# Changes to an antibody Fv against a Maritalea host attachment protein

The target is a host attachment protein from Maritalea, possibly a single domain of it: MKSVSRRILVASSTMARFFDHLGVGKGLAEIEDKMIERDYLRAQDIQSDAAGRSFASHGDGSSAMEPKTDPTAKAQKDFATELAERLDVDATNKEFENLIIIAAPSMLGDIRNALSDGVKKKVEHELAKDLTHIPPSKIGKHLDDLLVV

The starting Fv, numbered sequentially along each chain, is: VH: DVQLQESGPSLVKPSQTLSLTCSVTGDSVTSYGWSWIRKFPGNRLEYMGFVFRDGTTYYNPSLKSRISITRDTSKNQYYLDLNSVTTEDTATYYCANWYGDYWGQGTLVTVSA VL: DIVLTQSPATLSVTPGNSVSLSCRASQSVSNLFHWYQQKSHESPRLLIKYATTRASGIPSRFSGSGSGTDFTLSINSVETEDFGMYFCQQDLDDPYTFGGGTKLEIK

Predicted structure:
């Protein structure tokens, strides 16, 4: 019997890690070259630098630096879109047959909203938790309700 | 286009099992997770449970001991069984996909002696 | 359980006017929050997903806003076909729950 490929995305607003589950009781294998980090600090530094000049003036333009969209929220939506596009490419290339998505609540919502129909049909399960900083050896504990690791 | 249709009895006696079928057309029953939702008299909605694509189920804790959701890929259907019904289970029952994009028309089930 | 409290329970409006419907969650649901419409004798219809995104086929007069605990559905220039029940729903945490509904009625 051939094991069904199952890919697991673990994401936060700044980080995405990918794992494969190759079969019942076989553990998780991280796909380290697919790990993605986004540095909100560079975006915050740019916004904070503009705000810092405003703070130095105390009446300077901090209200003029209020965009319609929160830069952090936009960065998260852009990252979620990037992950959804990556998943679509990988699904089209037949790298996985089934998908589990584990992400912090707002990131999970942004990812769901960005998924193509093709990827949606591969989603087996979702878990609204940020597990991006959990060692690979311990991520399986959080999946005990979903699958045998 | 995906379409869902509920079928089953419209009248069930107390203490019996309510059994409903959702027939899926336009896509495979394995393409999505699938839910059962009911609407009570007085317009209150209750999410009863769902089945994931891998067959794993979630059940509302208030129904946990009485509810079962299953599916049959050969018939392209999924099912609700609700055991030991009472008059408080009188409601309109809906099937839906897990994302909420597709709903059946709903079926009224009355539980009375 | 996460309780969703909708207000008002009933909202009377003359067609052509604009309205806002409110839903408040007992704890944050982030953006895992959706609005449904249900007209008499019909099934629920997804209007707004993830707090702010219109579902496919939904007219632009419908919009959603909010995040966390306070959410609003706005309907600009209400049409006669819009009368019916509106429900909010969260799918962050078990059990998934609906609000009690707001009835939108003529006048």
């Amino acid at each position: 019997m051939k094991s069904v490929s199952r890919r697991i995305l673990v994401a936060s607003s700044t980080m995405a890690r990918f794992f494969d589950h190759l079969g019942v009781g076989k553990g998780l294998a991280e796909i380290e070259d697919k790990m993605i980090e986004r540095d909100y600090l560079r975006a915050q530094d740019i916004q904070s630098d503009a705000a810092g000049r405003s703070f130095a003036s105390h009446g300077d333009g901090s209200s003029a630096m209020e965009p319609k969209t929160d830069p952090t929220a936009k960065a998260q939506k852009d990252f979620a879109t990037e992950l959804a596009e990556r998943l679509d490419v990988d699904a089209t290339n037949k790298e996985f047959e089934n998908l589990i998505i584990i992400a912090a609540p707002s990131m999970l919502g942004d990812i769901r909203n960005a998924l193509s129909d093709g990827v949606k049909k591969k989603v087996e399960h979702e878990l609204a938790k940020d597990l991006t900083h959990i060692p690979p050896s311990k991520i399986g504990k959080h999946l005990d309700d979903l699958l045998v690791v | 286009d995906v379409q869902l249709q509920e079928s089953g009895p419209s009248l069930v006696k107390p203490s019996q099992t309510l059994s409903l079928t959702c027939s899926v057309t336009g896509d495979s029953v394995t393409s999505y997770g699938w839910s059962w939702i009911r609407k009570f008299p007085g317009n209150r909605l209750e999410y009863m449970g769902f089945v994931f694509r891998d067959g794993t189920t979630y059940y509302n804790p208030s129904l946990k001991s009485r509810i079962s959701i299953t599916r049959d890929t050969s018939k392209n259907q999924y099912y609700l069984d609700l055991n030991s019904v009472t008059t408080e289970d009188t409601a309109t029952y809906y099937c839906a996909n897990w994302y909420g994009d597709y709903w059946g028309q709903g079926t009224l089930v009355t539980v009375s002696a | 359980d996460i309780v969703l409290t909708q207000s008002p329970a009933t909202l009377s409006v003359t067609p052509g006017n604009s309205v806002s419907l409110s839903c408040r969650a007992s704890q944050s649901v982030s953006n895992l929050f959706h609005w449904y419409q249900q007209k008499s004798h019909e099934s629920p219809r997804l209007l707004i997903k993830y707090a702010t995104t219109r579902a496919s086929g939904i007219p632009s007069r419908f919009s959603g806003s909010g995040s966390g605990t306070d959410f609003t559905l706005s309907i600009n220039s209400v049409e006669t076909e819009d009368f019916g029940m509106y429900f909010c729903q969260q799918d962050l945490d078990d059990p998934y729950t609906f609000g009690g509904g707001t009835k939108l009625e003529i006048k």

All structures and effects described here come from computational prediction, not from measurement.

## VH Phe52 to Trp and VH Tyr99 to Trp

In the starting template, VH Phe52 in CDR-H2 rests against target His125, and VH Tyr99 in CDR-H3 against target Lys120. With tryptophan at both positions, predicted affinity increases, and this design becomes the template.

VH Trp52 adds a hydrogen bond to target His125 and reaches Glu126, while VH Trp99 spans target Arg112, Lys120 and Val123. VL Leu32 also gains contact with target Arg112. The larger rings probably cover more surface, and indole offers a hydrogen bond donor that phenylalanine lacks, but neither change can be credited alone.

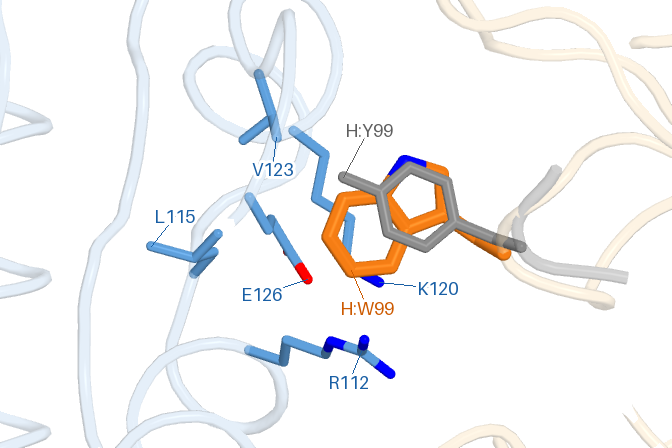
VH Tyr99 to Trp near target Arg112, Lys120 and Val123, with the old side chain gray, the new one orange and target residues blue. Each close-up shows one of several predicted models, with close polar atoms joined by dashes; a bond that most other predictions lack is treated as absent in the text.

## VH Tyr32 to Phe and VH Asp101 to Pro

VH Tyr32 in CDR-H1 lies against target Lys121, whereas VH Asp101 in CDR-H3 only grazes target Lys120. The design ranks far worse and is set aside.

The model finds no reliable placement for it, leaving no contacts to compare. Proline may distort the base of CDR-H3, or the tyrosine hydroxyl may matter.

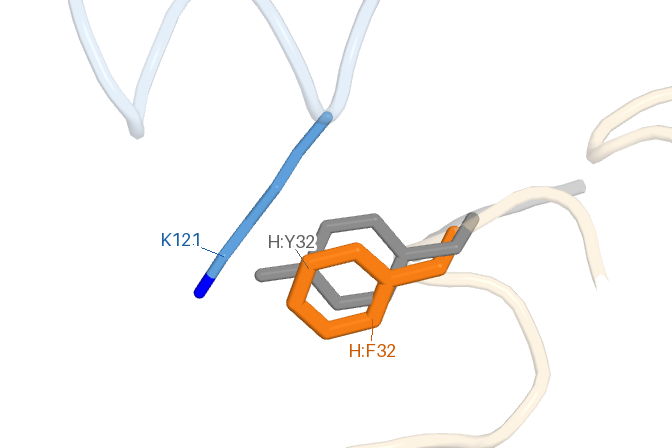
VH Tyr32 to Phe beside target Lys121, overlaid on the template's pose.

## VH Trp52 to Arg and VH Arg53 to Asn

VH Trp52 contacts target His125 and Glu126. Its neighbor VH Arg53 hydrogen bonds to target Asn98 and the backbone from Lys121 to Val123. Predicted binding is much weaker after these changes, so the template stands.

The complex cannot be modelled with confidence. Removing both a broad ring and a long hydrogen bond donor plausibly undermines the hold of CDR-H2.

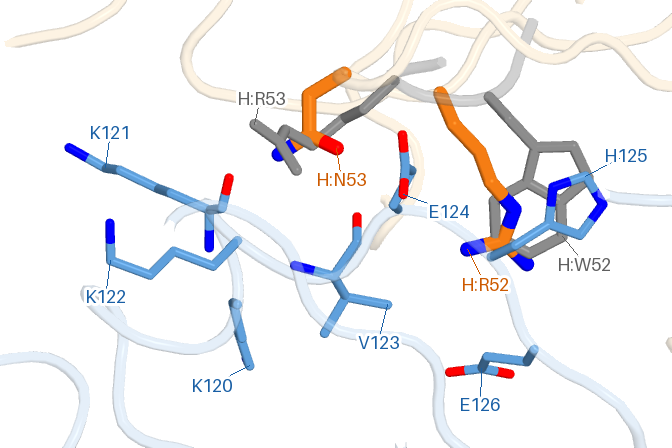
VH Trp52 to Arg and VH Arg53 to Asn along target Lys120 to Glu126, overlaid on the template's pose.

## VH Ser31 to Asn and VH Thr56 to Ile

VH Ser31 in CDR-H1 touches target Lys121, and VH Thr56 in CDR-H2 touches target His125. Together the changes are predicted to improve binding, and both are carried forward.

VH Asn31 keeps the same partner, while VH Ile56 extends from target His125 to Leu146. This added hydrophobic contact is the likelier source of the gain.

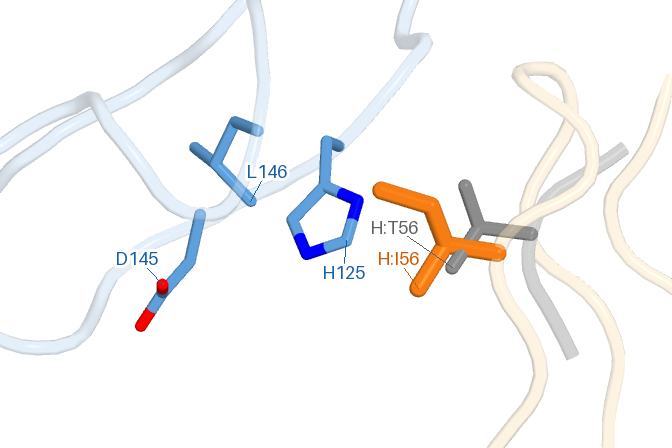
VH Thr56 to Ile with target His125, Asp145 and Leu146.

## VH Tyr58 to Ser and VL Ser30 to Ala

VH Tyr58 has no persistent target contact. VL Ser30 in CDR-L1 sits against the target helix at Pro105 and Ser106, hydrogen bonding to the latter's backbone. This design ranks better and takes over as the template.

VL Ala30 gives up the hydrogen bond but still meets both residues, VL Leu32 gains target Gly109, and VH Ser58 stays clear of the target. CDR-L1 may settle more snugly on the helix, though the contacts do not clearly explain the gain.

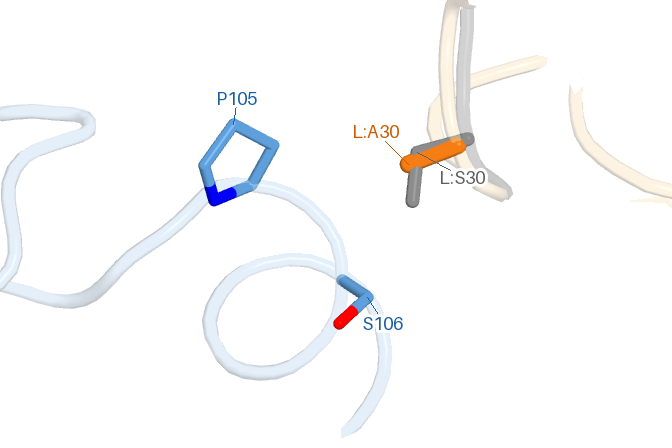
VL Ser30 to Ala beside target Pro105 and Ser106.

## VH Asn31 to Ser and VL Thr53 to Ser

VH Asn31 contacts target Lys121, and VL Thr53 in CDR-L2 both packs against and hydrogen bonds to target Asn113. With serine at each, predicted affinity is essentially unchanged, and the template is retained.

VH Ser31 still touches target Lys121. VL Ser53 loses the packing but keeps its hydrogen bond, and VL Asn31 gains one to the target Ser106 backbone. Both changed positions seem to tolerate a smaller polar residue.

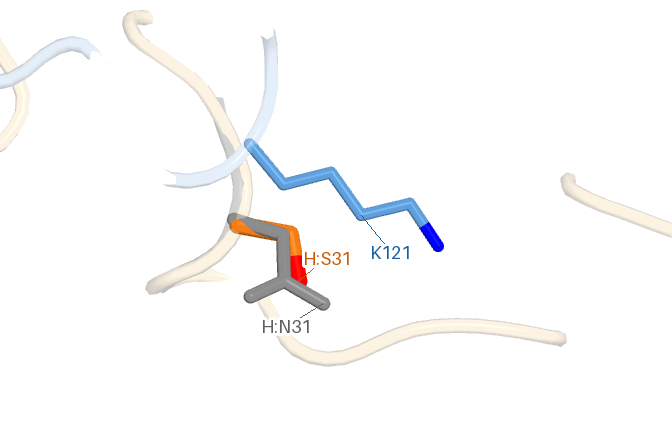
VH Asn31 to Ser beside target Lys121.

## VL Asn31 to Gln and VL Lys49 to Arg

VL Asn31 lies on target Gly109 and hydrogen bonds to Asp110. The framework residue VL Lys49 sits near the similarly charged target Lys120. The pair is expected to hurt considerably and is not kept.

VL Gln31 shifts to target Ser106, losing its former partners, and VL Arg49 leaves the like charges close together. VH Trp98 also loses target Glu126. The longer amide may fit poorly against the helix, although the arginine could share the blame.

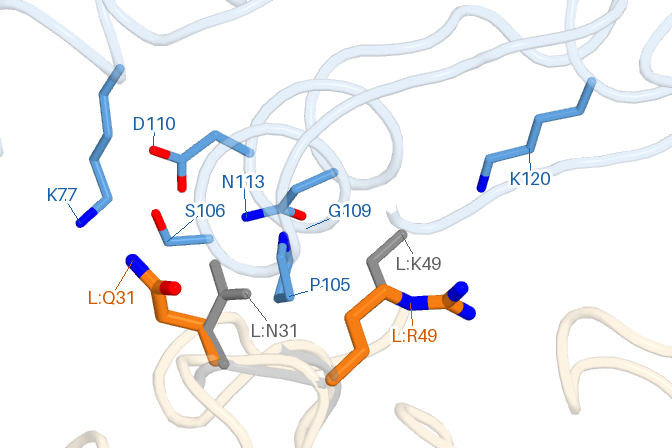
VL Asn31 to Gln and VL Lys49 to Arg near target Ser106, Gly109, Asp110 and Lys120.

## VH Arg53 to Gln and VH Asp54 to His

In this template, VH Arg53 engages target Asn98 and the whole stretch from Lys121 to Glu124. VH Asp54 touches target Glu124 and hydrogen bonds to His125. Predicted affinity decreases, and the template stays.

VH Gln53 retains only a hydrogen bond to the target Lys121 backbone. VH His54 reaches the target Glu124 backbone and Leu146 but leaves His125. VH Tyr32 also loses target Lys121, and VH Ile56 loses His125. The new contacts apparently cannot replace the network around the arginine and aspartate.

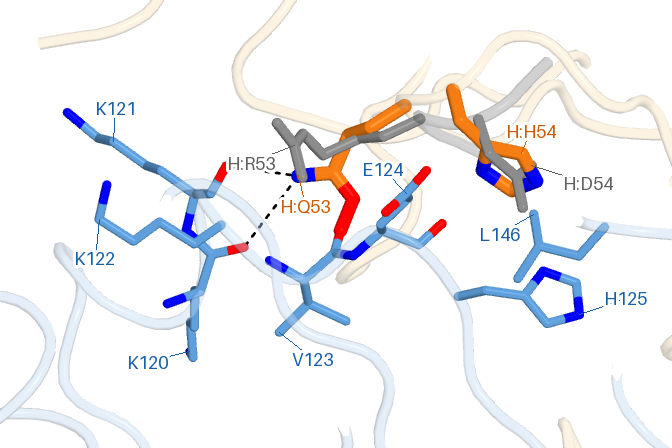
VH Arg53 to Gln and VH Asp54 to His with target Lys120 to His125 and Leu146.

## VH Asp27 to Tyr and VL Tyr50 to Trp

VH Asp27 in CDR-H1 forms a salt bridge with target Lys121, while VL Tyr50 in CDR-L2 covers target Gly109, Arg112 and Asn113. These changes are predicted to impair binding severely and are discarded.

No dependable pose emerges. A tyrosine cannot maintain the salt bridge, and tryptophan may be too bulky against the helix, so either change could be responsible.

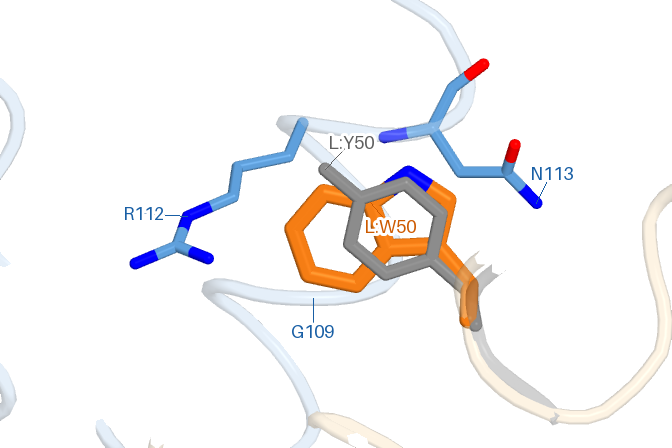
VL Tyr50 to Trp near target Gly109, Arg112 and Asn113, overlaid on the template's pose.

## VH Arg53 to Lys and VL Asn31 to Arg

VH Arg53 bonds to target Asn98 and the Lys121 to Glu124 backbone, and VL Asn31 meets target Gly109 and Asp110. The design ranks far worse, leaving the template in place.

VH Lys53 keeps its hydrogen bonds to target Asn98 and Lys121 but loses Lys122 and Val123. Charge alone seems a poor substitute for arginine's broad guanidinium group. VL Arg31 forms a salt bridge with target Asp110, yet it leaves Gly109 and approaches Lys77, where repulsion may offset the benefit.

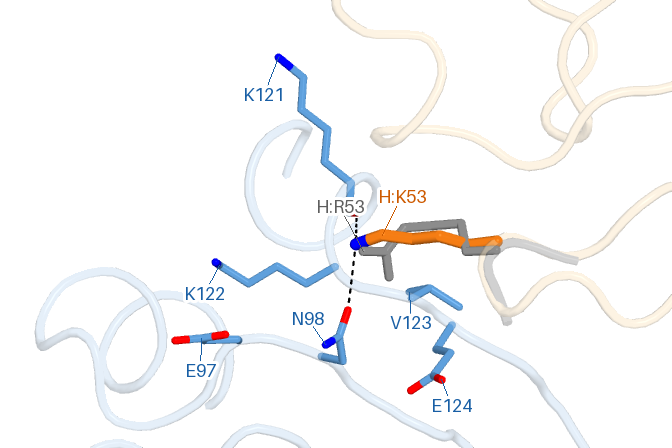
VH Arg53 to Lys with target Asn98 and Lys121 to Glu124.

## VH Asn31 to Ser and VH Ile56 to Phe

VH Asn31 touches target Lys121, and VH Ile56 bridges target His125 and Leu146. Predicted binding is weaker, and neither change is adopted.

VH Ser31 keeps its contact, but VH Phe56 loses target Leu146. VH Trp52 no longer hydrogen bonds to target His125, and VH Trp98 loses Glu126. Since VH Ser31 appeared earlier in a neutral design, the rigid phenyl ring is the likelier cause.

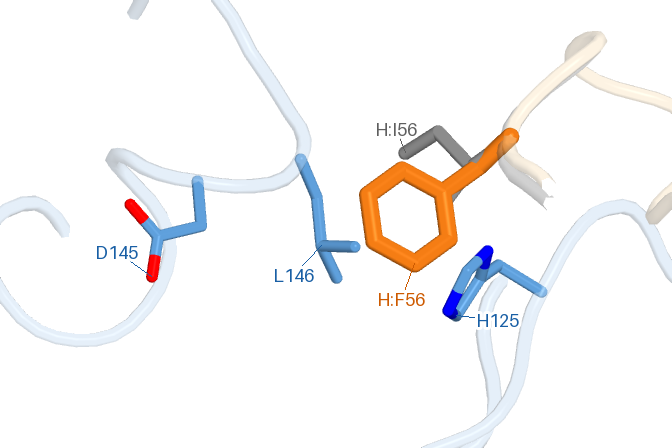
VH Ile56 to Phe with target His125, Asp145 and Leu146.

## VH Trp52 to Phe and VH Asp54 to Ser

Both VH Trp52 and VH Asp54 hydrogen bond to target His125, and they touch target Glu126 and Glu124, respectively. Replacing them is expected to hurt, so the template is unchanged.

VH Phe52 merely rests on target His125, and VH Ser54 engages only Glu124. VH Arg53 also loses its packing against target Val123 and its contacts with Glu124. These adjacent CDR-H2 residues appear to support one another.

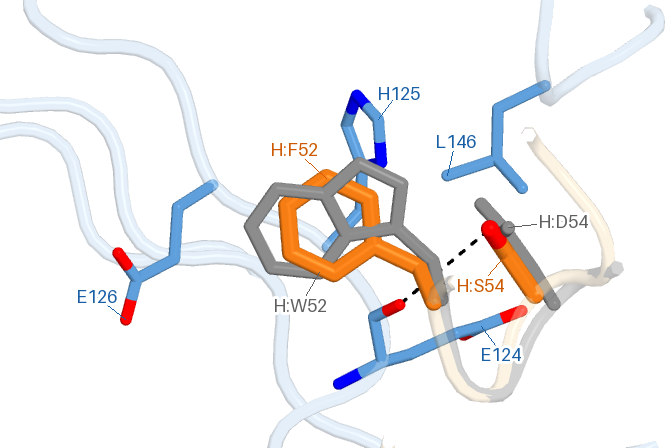
VH Trp52 to Phe and VH Asp54 to Ser near target Glu124, His125 and Glu126.

## VL Asn31 to Phe and VL Leu32 to Val

VL Asn31 contacts target Gly109 and Asp110, while VL Leu32 lies across target Pro105, Gly109 and Arg112. Predicted affinity decreases sharply, and the design is dropped.

Its placement on the target is too uncertain to interpret. Phenylalanine cannot supply the hydrogen bond to target Asp110, and valine may be too short to span the helix face.

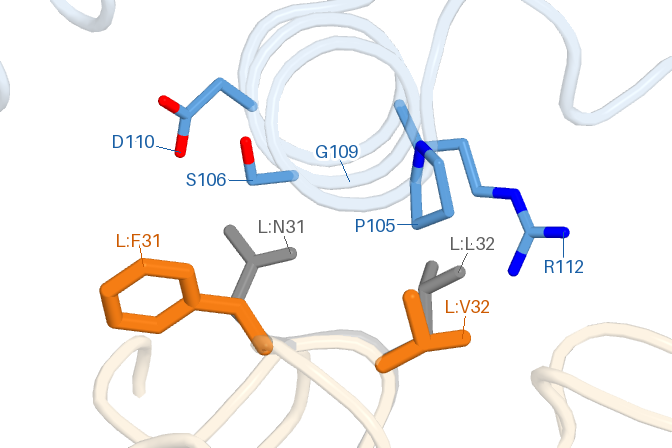
VL Asn31 to Phe and VL Leu32 to Val near target Pro105, Gly109, Asp110 and Arg112, overlaid on the template's pose.

## VH Arg53 to Gln and VH Ile56 to Ser

VH Arg53 holds target Asn98 and Lys121 to Glu124, and VH Ile56 covers target His125 and Leu146. This combination ranks worse and does not replace the template.

VH Gln53 keeps only the target Lys121 backbone bond and contact with Glu124. VH Ser56 scarcely reaches target His125, which VH Asp54 also loses. The smaller side chains probably loosen both ends of this patch.

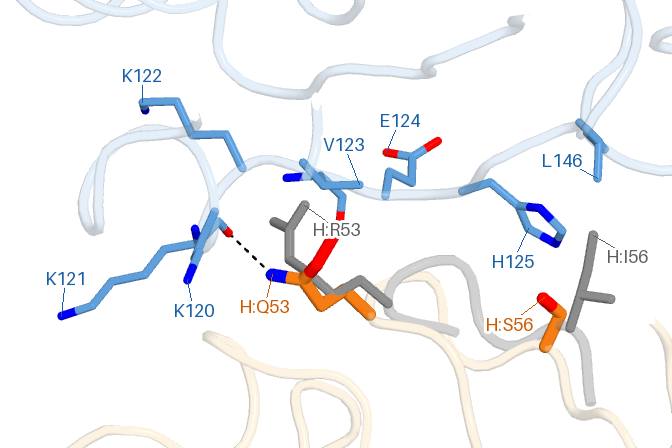
VH Arg53 to Gln and VH Ile56 to Ser with target Lys120 to His125 and Leu146.

## The resulting Fv and what the predictions favor

The best design carries VH Asn31, Trp52, Ile56, Ser58 and Trp99, together with VL Ala30. It ranks far better than the start, and its interface is predicted with confidence.

Its sequence is: VH: DVQLQESGPSLVKPSQTLSLTCSVTGDSVTNYGWSWIRKFPGNRLEYMGFVWRDGITSYNPSLKSRISITRDTSKNQYYLDLNSVTTEDTATYYCANWWGDYWGQGTLVTVSA VL: DIVLTQSPATLSVTPGNSVSLSCRASQSVANLFHWYQQKSHESPRLLIKYATTRASGIPSRFSGSGSGTDFTLSINSVETEDFGMYFCQQDLDDPYTFGGGTKLEIK

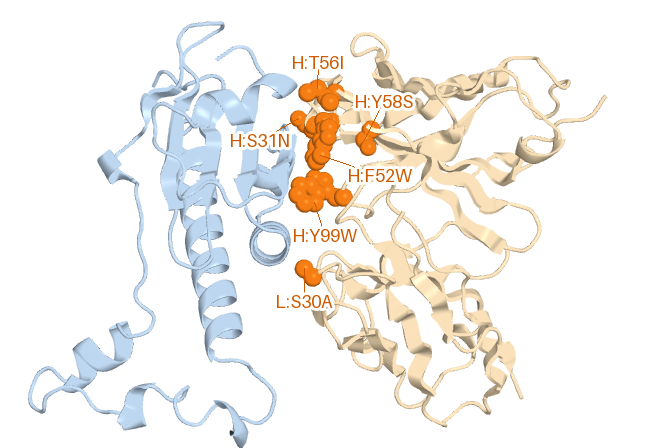
The final complex, with the target pale blue, the Fv pale orange and side chains that differ from the start as orange spheres.

Because the changes came in pairs, preferences at single positions remain inferences. Along target Lys120 to Glu126, the predictions favor arginine at VH 53 to bond with the backbone, flanked by tryptophan at VH 52 and aspartate at VH 54 to engage His125. They also favor a branched hydrophobic residue at VH 56 to reach target Leu146, and a broad ring at VH 99 over target Arg112, Lys120 and Val123.

On the target helix from Pro105 to Asn113, the favored arrangement is a small residue at VL 30, a short amide at VL 31, leucine at VL 32 and tyrosine at VL 50. Salt bridges from VH Asp27 to target Lys121 and from VL Asp91 to target Arg112 complete the modelled interface, although the latter is untested. VH 31 and VL 53 appear to accept serine.

The predictions argue against replacing VH Arg53, even with lysine, enlarging VL Asn31, or giving up the hydrogen bonds to target His125. Phenylalanine or serine at VH 56 and proline at VH 101 also appear only in designs with weaker predicted binding.